An antibody Fv against an ACT domain-containing protein

The surface that the binder covered on this target, an ACT domain-containing protein from Herpetosiphon, combined one face of a helix with neighbouring strands and loops. It held a mixture of aromatic, aliphatic and charged side chains. All structures and outcomes here were predicted by a model, and experiments might show different effects on binding.

The target sequence: MAVDSSAFIVVPVEATVPVLWRAMRSIRTSLNITRIYWHPDEHVRDGCHFRLEVPVAQLHDPATARGRIQSILVDHGAALL

The starting Fv: VH: QVQLQQSGPGLVKPSGTLSLTCAVSGAPISSEDFWSWVRQSPGRGLEWIGGIFLGRLKLYSPSLKSRVTMSVDQPKNQFSLHLTSVTAADTAVYYCARFGEYSYYWGQGTLVTVSS VL: DIQLTQSPSSLSVSVGDRVTITCRASQAISDDFAWYQQKPGKAPKLLLYAVDSLGSGVPSRFSGSGSGTDFTLTISSLQPEDFATYYCQHSDNRLFFGGGTKVEIK

Folding the sequences together gives this model.
């Protein structure tokens, strides 16, 4: 069975590592999930571009999750890309 | 309780390679902390060399990156510093350190002297 | 490049004195900001993290404040064990240290 390409909510962000770390912890707590995946992009000058991947299967309310994730990221000082 | 124990030679010849290892107990290196090398000399004070975030993202000081590498030995829970083409300006006390949100742990320090 | 400039570079003070050390960043920085104490022959010891949060086992006579470019460490009543060198530190994807402030007995 092929893997659904929408299995993750993908959120690209620009952040420093400490900002991303705190935001991911807050997202896990707020959305009551255990795991977020992230992939760094090493080509940025003043911070890092990260691709956050939040598994949809863990989410209680997937329809509102993207907005909540984005809000938490911005509140911690990340810039949405 | 996290402890950092440093090992490696304290005397290195000019143009040689400085190599140090930090053995970590009490927490895995793959934790969400920043595992760093810092050095200190009278002329430059405390200077960050580089670090490893999440056991895999390696970041280096721009001024040193052409001469520095770091490695992780996950099974031994150790991380290491290699600085090539050393000169007398690299003489310093070298520390490994763990920087977390609430706790900051430092190794005991190793004086490395670059001398013929 | 972020530079942290500490003032003063040294002080000569007496037990019981109120001590204030400042750290100025060359540009606005986040609250990922710490103060360290270092005694000769020892590794630096964390005093404060996140600007104003006390490190483990650190006495309440130490306090921190600031934001943006200007940060301050205060020792409300200096004790004999407080004679040391103090460093500020900021982190993002790199670590930046101030030049240090040596606090000496008068």
């Amino acid at each position: 069975m092929a893997v659904d390409s929408s299995a993750f909510i993908v959120v690209p962000v620009e952040a420093t590592v400490p900002v991303l770390w705190r935001a991911m912890r807050s997202i896990r707590t707020s959305l009551n999930i255990t795991r977020i995946y992230w992939h760094p992009d090493e080509h940025v000058r003043d911070g890092c571009h990260f691709r956050l991947e939040v598994p949809v299967a863990q989410l209680h309310d997937p329809a509102t999750a993207r907005g909540r994730i984005q809000s938490i990221l911005v509140d911690h000082g990340a810039a949405l890309l | 309780q996290v402890q950092l124990q440093q090992s490696g030679p304290g005397l290195v010849k000019p143009s040689g390679t400085l190599s140090l290892t930090c053995a970590v107990s009490g927490a895995p290196i793959s934790s969400e902390d920043f595992w760093s090398w810092v050095r200190q000399s009278p002329g430059r004070g405390l200077e960050w060399i580089g670090g490893i975030f999440l056991g895999r993202l390696k970041l280096y000081s721009p001024s040193l990156k052409s001469r520095v590498t770091m490695s992780v030995d996950q099974p031994k829970n150790q991380f290491s510093l290699h600085l090539t083409s050393v000169t007398a300006a690299d003489t310093a006390v070298y520390y490994c350190a763990r920087f977390g949100e609430y706790s900051y742990y430092w190794g005991q320090g190793t004086l490395v002297t670059v001398s013929s | 490049d972020i530079q942290l400039t500490q003032s003063p570079s040294s002080l000569s003070v007496s037990v019981g004195d109120r001590v204030t050390i400042t750290c100025r960043a060359s540009q606005a920085i986040s609250d990922d900001f710490a103060w360290y104490q270092q005694k000769p022959g020892k590794a630096p010891k964390l005093l404060l993290y996140a600007v104003d949060s006390l490190g483990s086992g650190v006495p309440s006579r130490f306090s921190g404040s600031g934001s943006g470019t200007d940060f301050t460490l205060t020792i409300s009543s200096l004790q004999p064990e407080d004679f040391a060198t103090y460093y500020c530190q900021h982190s993002d994807n790199r670590l930046f240290f101030g030049g240090g402030t040596k606090v000496e007995i008068k």

HC and LC denote the binder's heavy and light chains, numbered sequentially along each sequence shown. Each step mutated the best design so far, called the reference, and was compared with it. The first reference was the starting Fv, which could not be placed on the target with confidence.

1. Under HC Y102D, the interface was predicted to become neither stronger nor weaker. The mutation replaced an aromatic side chain in CDR-H3 with a short, negative one. Neither version had a reliable placement on the target, so there were no trustworthy contacts to compare, and the starting Fv remained the reference.

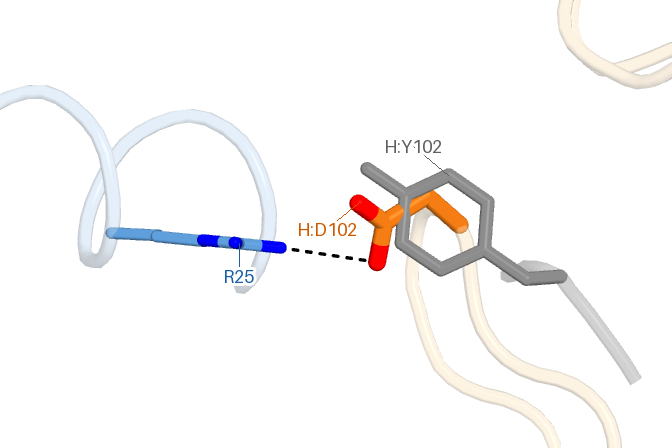
HC Y102D near target R25, with the old side chain in gray, the new one in orange and target residues in blue. Each close-up shows one of several predicted models, with close polar atoms joined by dashes; the text counts only contacts that most of the models share.

2. HC Y102R was likely neutral for binding relative to the reference, according to the prediction. The same position now carried a long, positive side chain, and the pose stayed uncertain. Since opposite charges gave similar results, charge here did not seem to be what limited the starting Fv. The mutation was not kept.

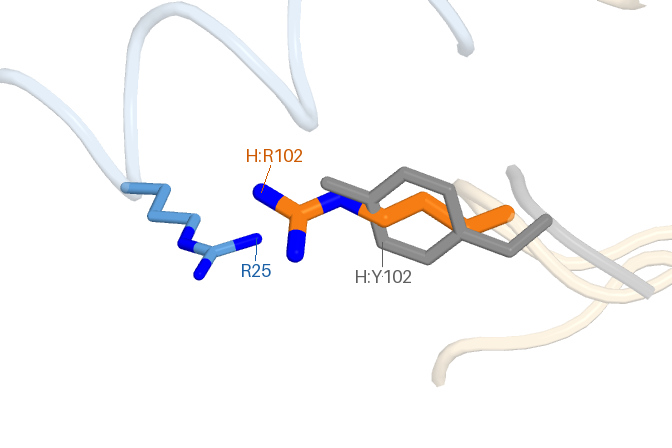
HC Y102R shown with target R25.

3. LC D92F on the binder sent predicted binding down. A small acidic residue in CDR-L3 gave way to a bulky hydrophobic ring. Such a ring generally needs a nonpolar surface to bury itself against, but with both poses uncertain, no particular contact could account for the loss. LC D92 stayed.

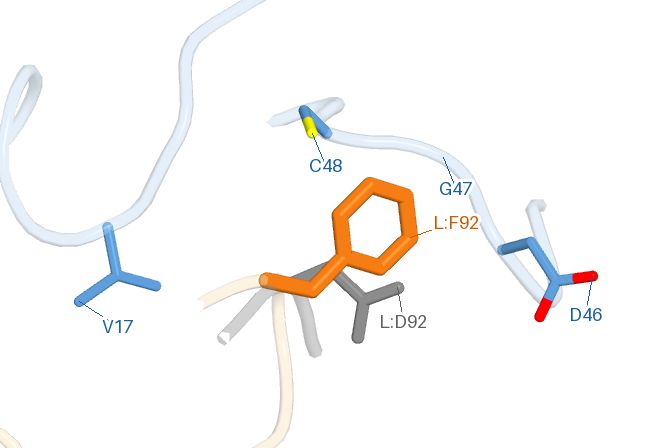
LC D92F with target V17, D46, G47 and C48, the old binder laid onto the new pose.

4. The computed result for HC D33Q was weaker binding. This CDR-H1 mutation removed a negative charge and lengthened the side chain while keeping it polar. The complex was again too poorly defined to show whether charge or shape mattered, and the mutation was dropped.

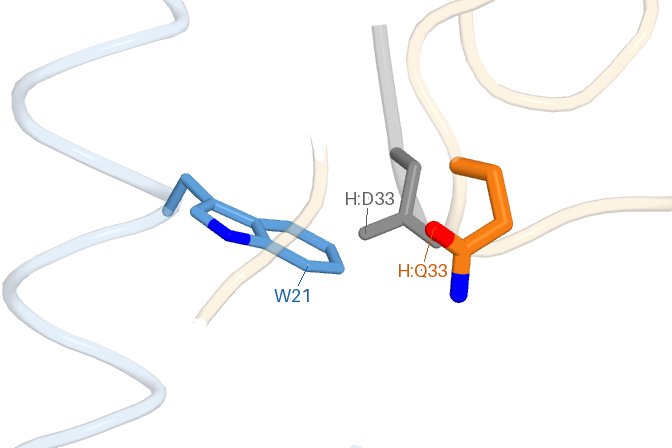
HC D33Q with target W21, the old binder laid onto the new pose.

5. HC L57V was worth a look, as it left predicted binding about where it was. Valine kept this CDR-H2 position hydrophobic but shortened its reach. The Fv still had no settled position on the target, so the tie said little about what the leucine might do in a well-formed interface. The reference did not change.

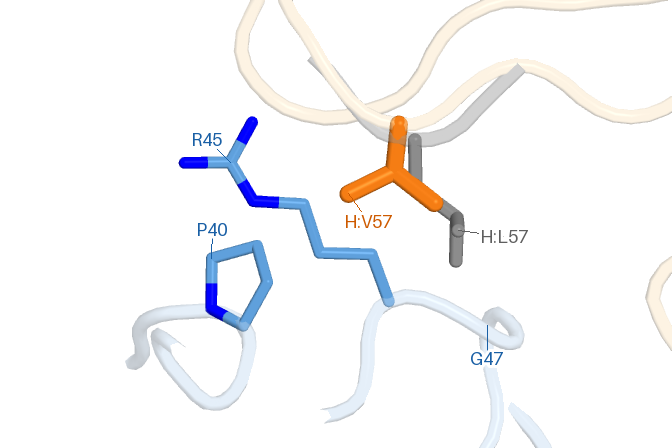
HC L57V with target P40, R45 and G47, the old binder laid onto the new pose.

6. With LC D32A, the modelled interface became neither stronger nor weaker. Alanine trimmed this CDR-L1 side chain to a methyl group, removing its charge and offering little in return. No dependable contacts appeared either before or after, and the aspartate was retained.

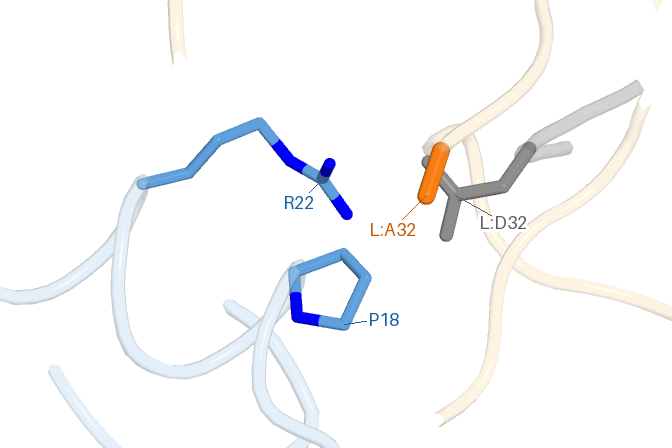
LC D32A shown with target P18 and R22.

7. LC N93W was predicted to be detrimental to binding relative to the reference. It put the largest aromatic side chain in place of a compact amide in CDR-L3. The added bulk may have been hard to accommodate, though the unresolved poses could not confirm this. The starting Fv remained the reference.

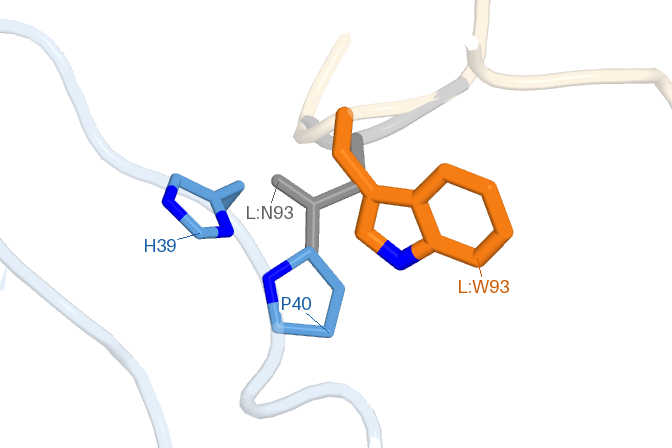
LC N93W with target H39 and P40, the old binder laid onto the new pose.

8. HC R56D on the binder sent predicted binding up. Where the arginine version had lacked a defined pose, the new aspartate in CDR-H2 formed a salt bridge with R45 in a target loop. An arginine facing another arginine would be repelled, so the charge reversal plausibly turned an unfavourable encounter into an attractive one. With the Fv now placed, other contacts could be read too: HC L57 lay against target P40 and R45, and HC Y102 met target R25. This design became the reference.

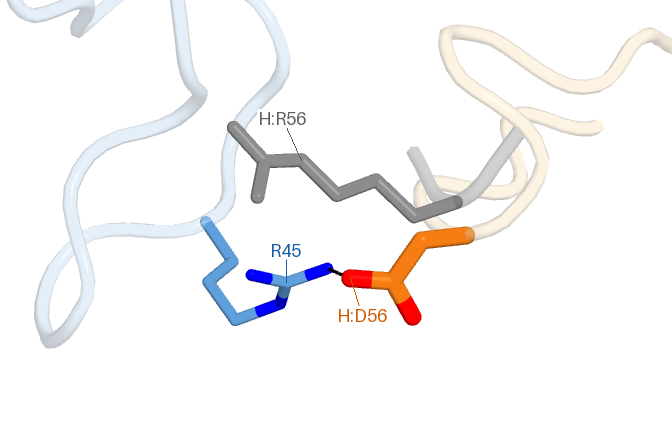
HC R56D with target R45, the old binder laid onto the new pose.

9. Much weaker binding was computed for HC L57V/LC N93R. In the reference, HC L57 rested on target P40 and R45, while LC N93 sat against target T16 and V17 and hydrogen-bonded to the backbone of V17 and G47. The double mutant lost the defined pose. A shorter hydrophobe might have loosened one patch, and a long cation might have disrupted the other, but this step alone could not separate them. Neither was kept.

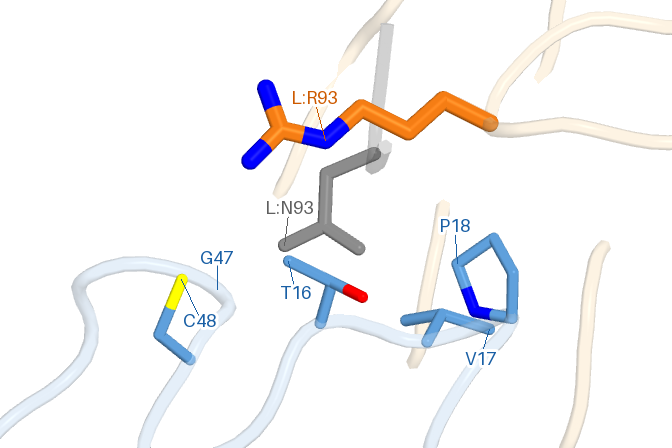
LC N93R, one mutation of the pair, with target T16, V17, P18, G47 and C48.

10. HC Y102S/LC S91G was worth a look, because it severely impaired predicted binding. HC Y102 had both lain against target R25 and hydrogen-bonded to it, whereas LC S91 had only grazed target P18. Afterwards the Fv could no longer be placed reliably. Serine lacks the ring and reach of tyrosine, and glycine can make a loop more flexible, so either mutation could have contributed. The reference stood.

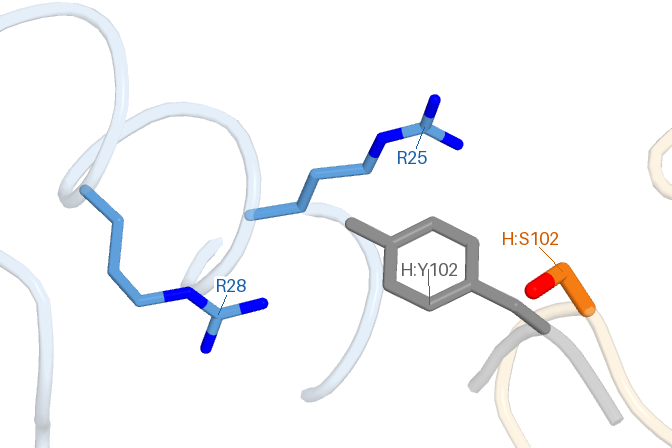
HC Y102S, one mutation of the pair, with target R25 and R28, the variant laid onto the earlier design's pose.

11. Under HC D56P/HC Y102W, the interface was predicted to weaken. Proline could not make the salt bridge from HC D56 to target R45, and it also restricts the backbone. Tryptophan kept an aromatic ring at HC 102 but lacked the hydroxyl of the tyrosine that had hydrogen-bonded to target R25. The pose became uncertain, and the loss could not be assigned to either mutation alone. Both were discarded.

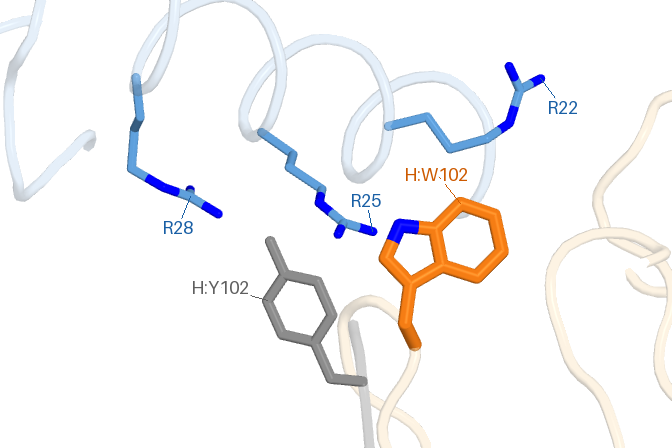
HC Y102W, one mutation of the pair, with target R22, R25 and R28, the variant laid onto the earlier design's pose.

12. LC N93R was likely, by the prediction, highly detrimental to binding relative to the reference. The asparagine's fit against target T16 and V17 and its hydrogen bonds to the target backbone gave way to an ill-defined complex. This mutation was therefore enough by itself to produce a loss like that of step 9, leaving the effect of HC L57V there unknown. Together with the tryptophan of step 7, it suggested that a compact amide suited this site better than a large side chain. LC N93 stayed.

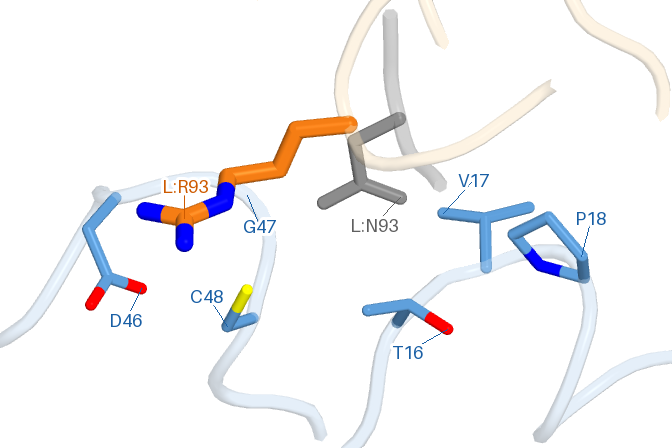
LC N93R with target T16, V17, P18, D46, G47 and C48.

13. LC D92I on the binder sent predicted binding sharply down. The aspartate had made only slight contact with target T16 and P18, yet the isoleucine version had no reliable pose. Such light contact did not explain so large a loss. The aspartate may have helped to shape CDR-L3 and position LC N93, or its charge may have suited an arginine-rich target. The reference was unchanged.

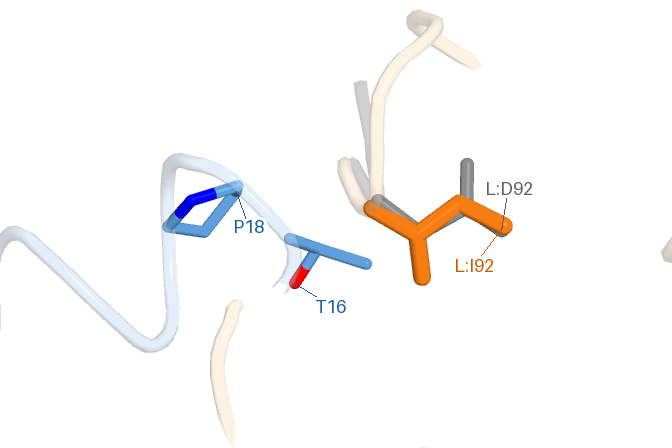
LC D92I with target T16 and P18, the variant laid onto the earlier design's pose.

14. The computation for LC D92P gave far weaker binding. Again, a glancing contact with target T16 and P18 was replaced by an uncertain placement of the whole Fv, and the mutation was rejected. Phenylalanine, isoleucine and proline differ greatly in shape, yet all had fared worse here. Their shared loss of the small, charged side chain was thus a simpler explanation than the rigidity of proline alone.

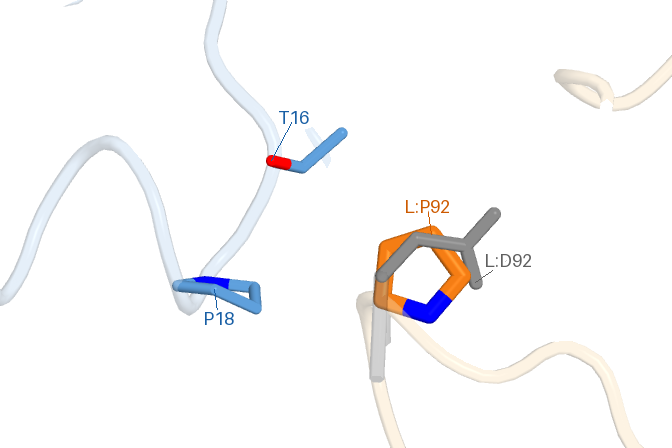
LC D92P shown with target T16 and P18.

15. HC F53L was worth a look, because it greatly improved predicted binding. The phenylalanine in CDR-H2 had contacted only target V17, whereas leucine nestled against V17, W38 and F50, a hydrophobic patch spanning helix and strands. The smaller, branched side chain probably fitted where the flat ring could not. Contacts also shifted elsewhere, with HC L59 coming to rest on target D46. LC N93 gave up its contact with target T16 and its hydrogen bonds to the backbone of V17 and G47, instead bonding to the backbone of D46 and lying against G47. This design, carrying HC F53L/HC R56D, became the reference.

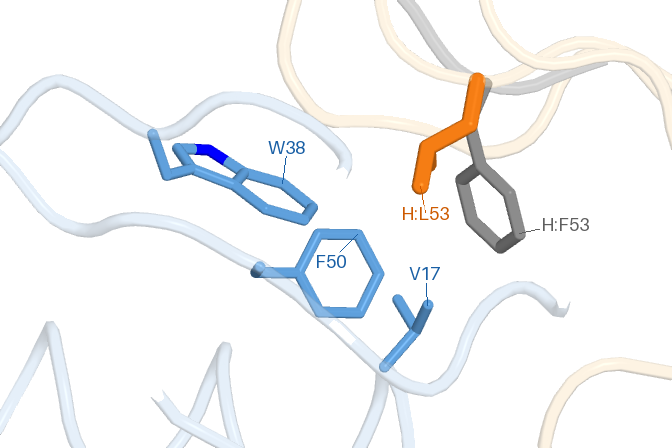
HC F53L shown with target V17, W38 and F50.

16. Under LC D32Y/LC S91L, the interface was predicted to become stronger. LC D32 had touched target P18 and formed a salt bridge with R22, while LC S91 had merely brushed P18. The new tyrosine and leucine each lay against both P18 and W21, and HC F34 also gained contact with W21. Although tyrosine could not keep the salt bridge, LC D31 now paired with target R22. Better burial of the helix's nonpolar face was a plausible reason for the gain, but it could be credited only to the pair. Both mutations were kept.

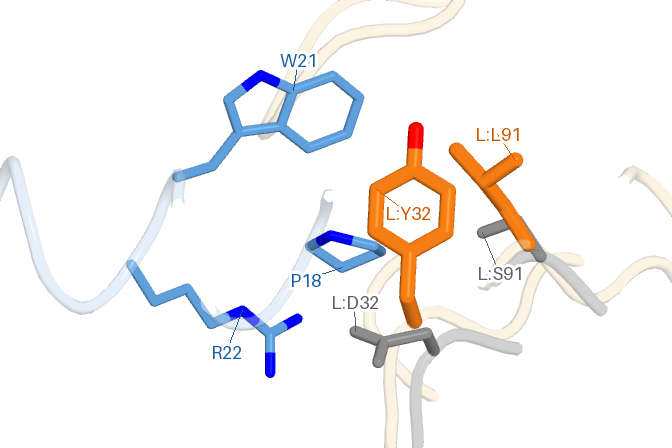
LC D32Y/LC S91L shown with target P18, W21 and R22.

The best design overall carried HC F53L/HC R56D/LC D32Y/LC S91L. It was predicted to bind far better than the starting Fv, with a confidently modelled interface.

The final Fv: VH: QVQLQQSGPGLVKPSGTLSLTCAVSGAPISSEDFWSWVRQSPGRGLEWIGGILLGDLKLYSPSLKSRVTMSVDQPKNQFSLHLTSVTAADTAVYYCARFGEYSYYWGQGTLVTVSS VL: DIQLTQSPSSLSVSVGDRVTITCRASQAISDYFAWYQQKPGKAPKLLLYAVDSLGSGVPSRFSGSGSGTDFTLTISSLQPEDFATYYCQHLDNRLFFGGGTKVEIK

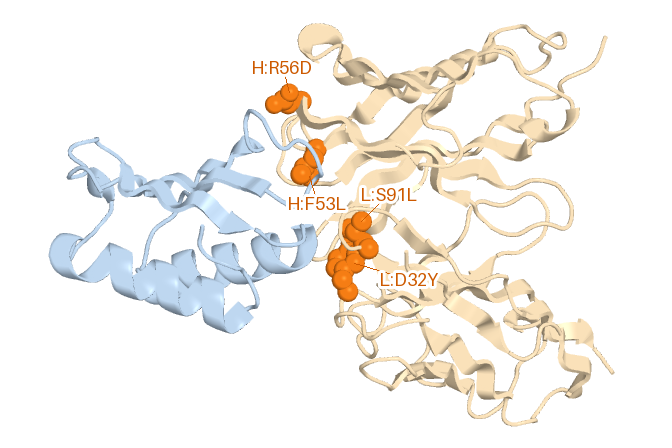
The whole final complex, with the target in pale blue, the binder in pale orange and the side chains that differ from the start as orange spheres.

For this target, the predictions favoured hydrophobic side chains on two patches. Target V17, W38 and F50 preferred leucine to phenylalanine at HC 53, with HC L54 and HC L57 extending the cover to P40. Target P18 and W21 suited the combination of LC Y32 and LC L91, with HC F34 alongside W21.

Around these patches, the models favoured acidic partners for the target's arginines: HC D56 for R45, LC D31 for R22, HC E101 for R25 and HC E32 for R28. Only the first of these pairings was tested by mutation. HC Y102 also engaged R25, though its value in the defined interface was never isolated. In CDR-L3, the predictions favoured keeping the small, acidic LC D92 near target T16 and the compact, polar LC N93 against the loop from D46 to C48. They argued against arginine at HC 56, nonpolar replacements at LC 92 and large side chains at LC 93.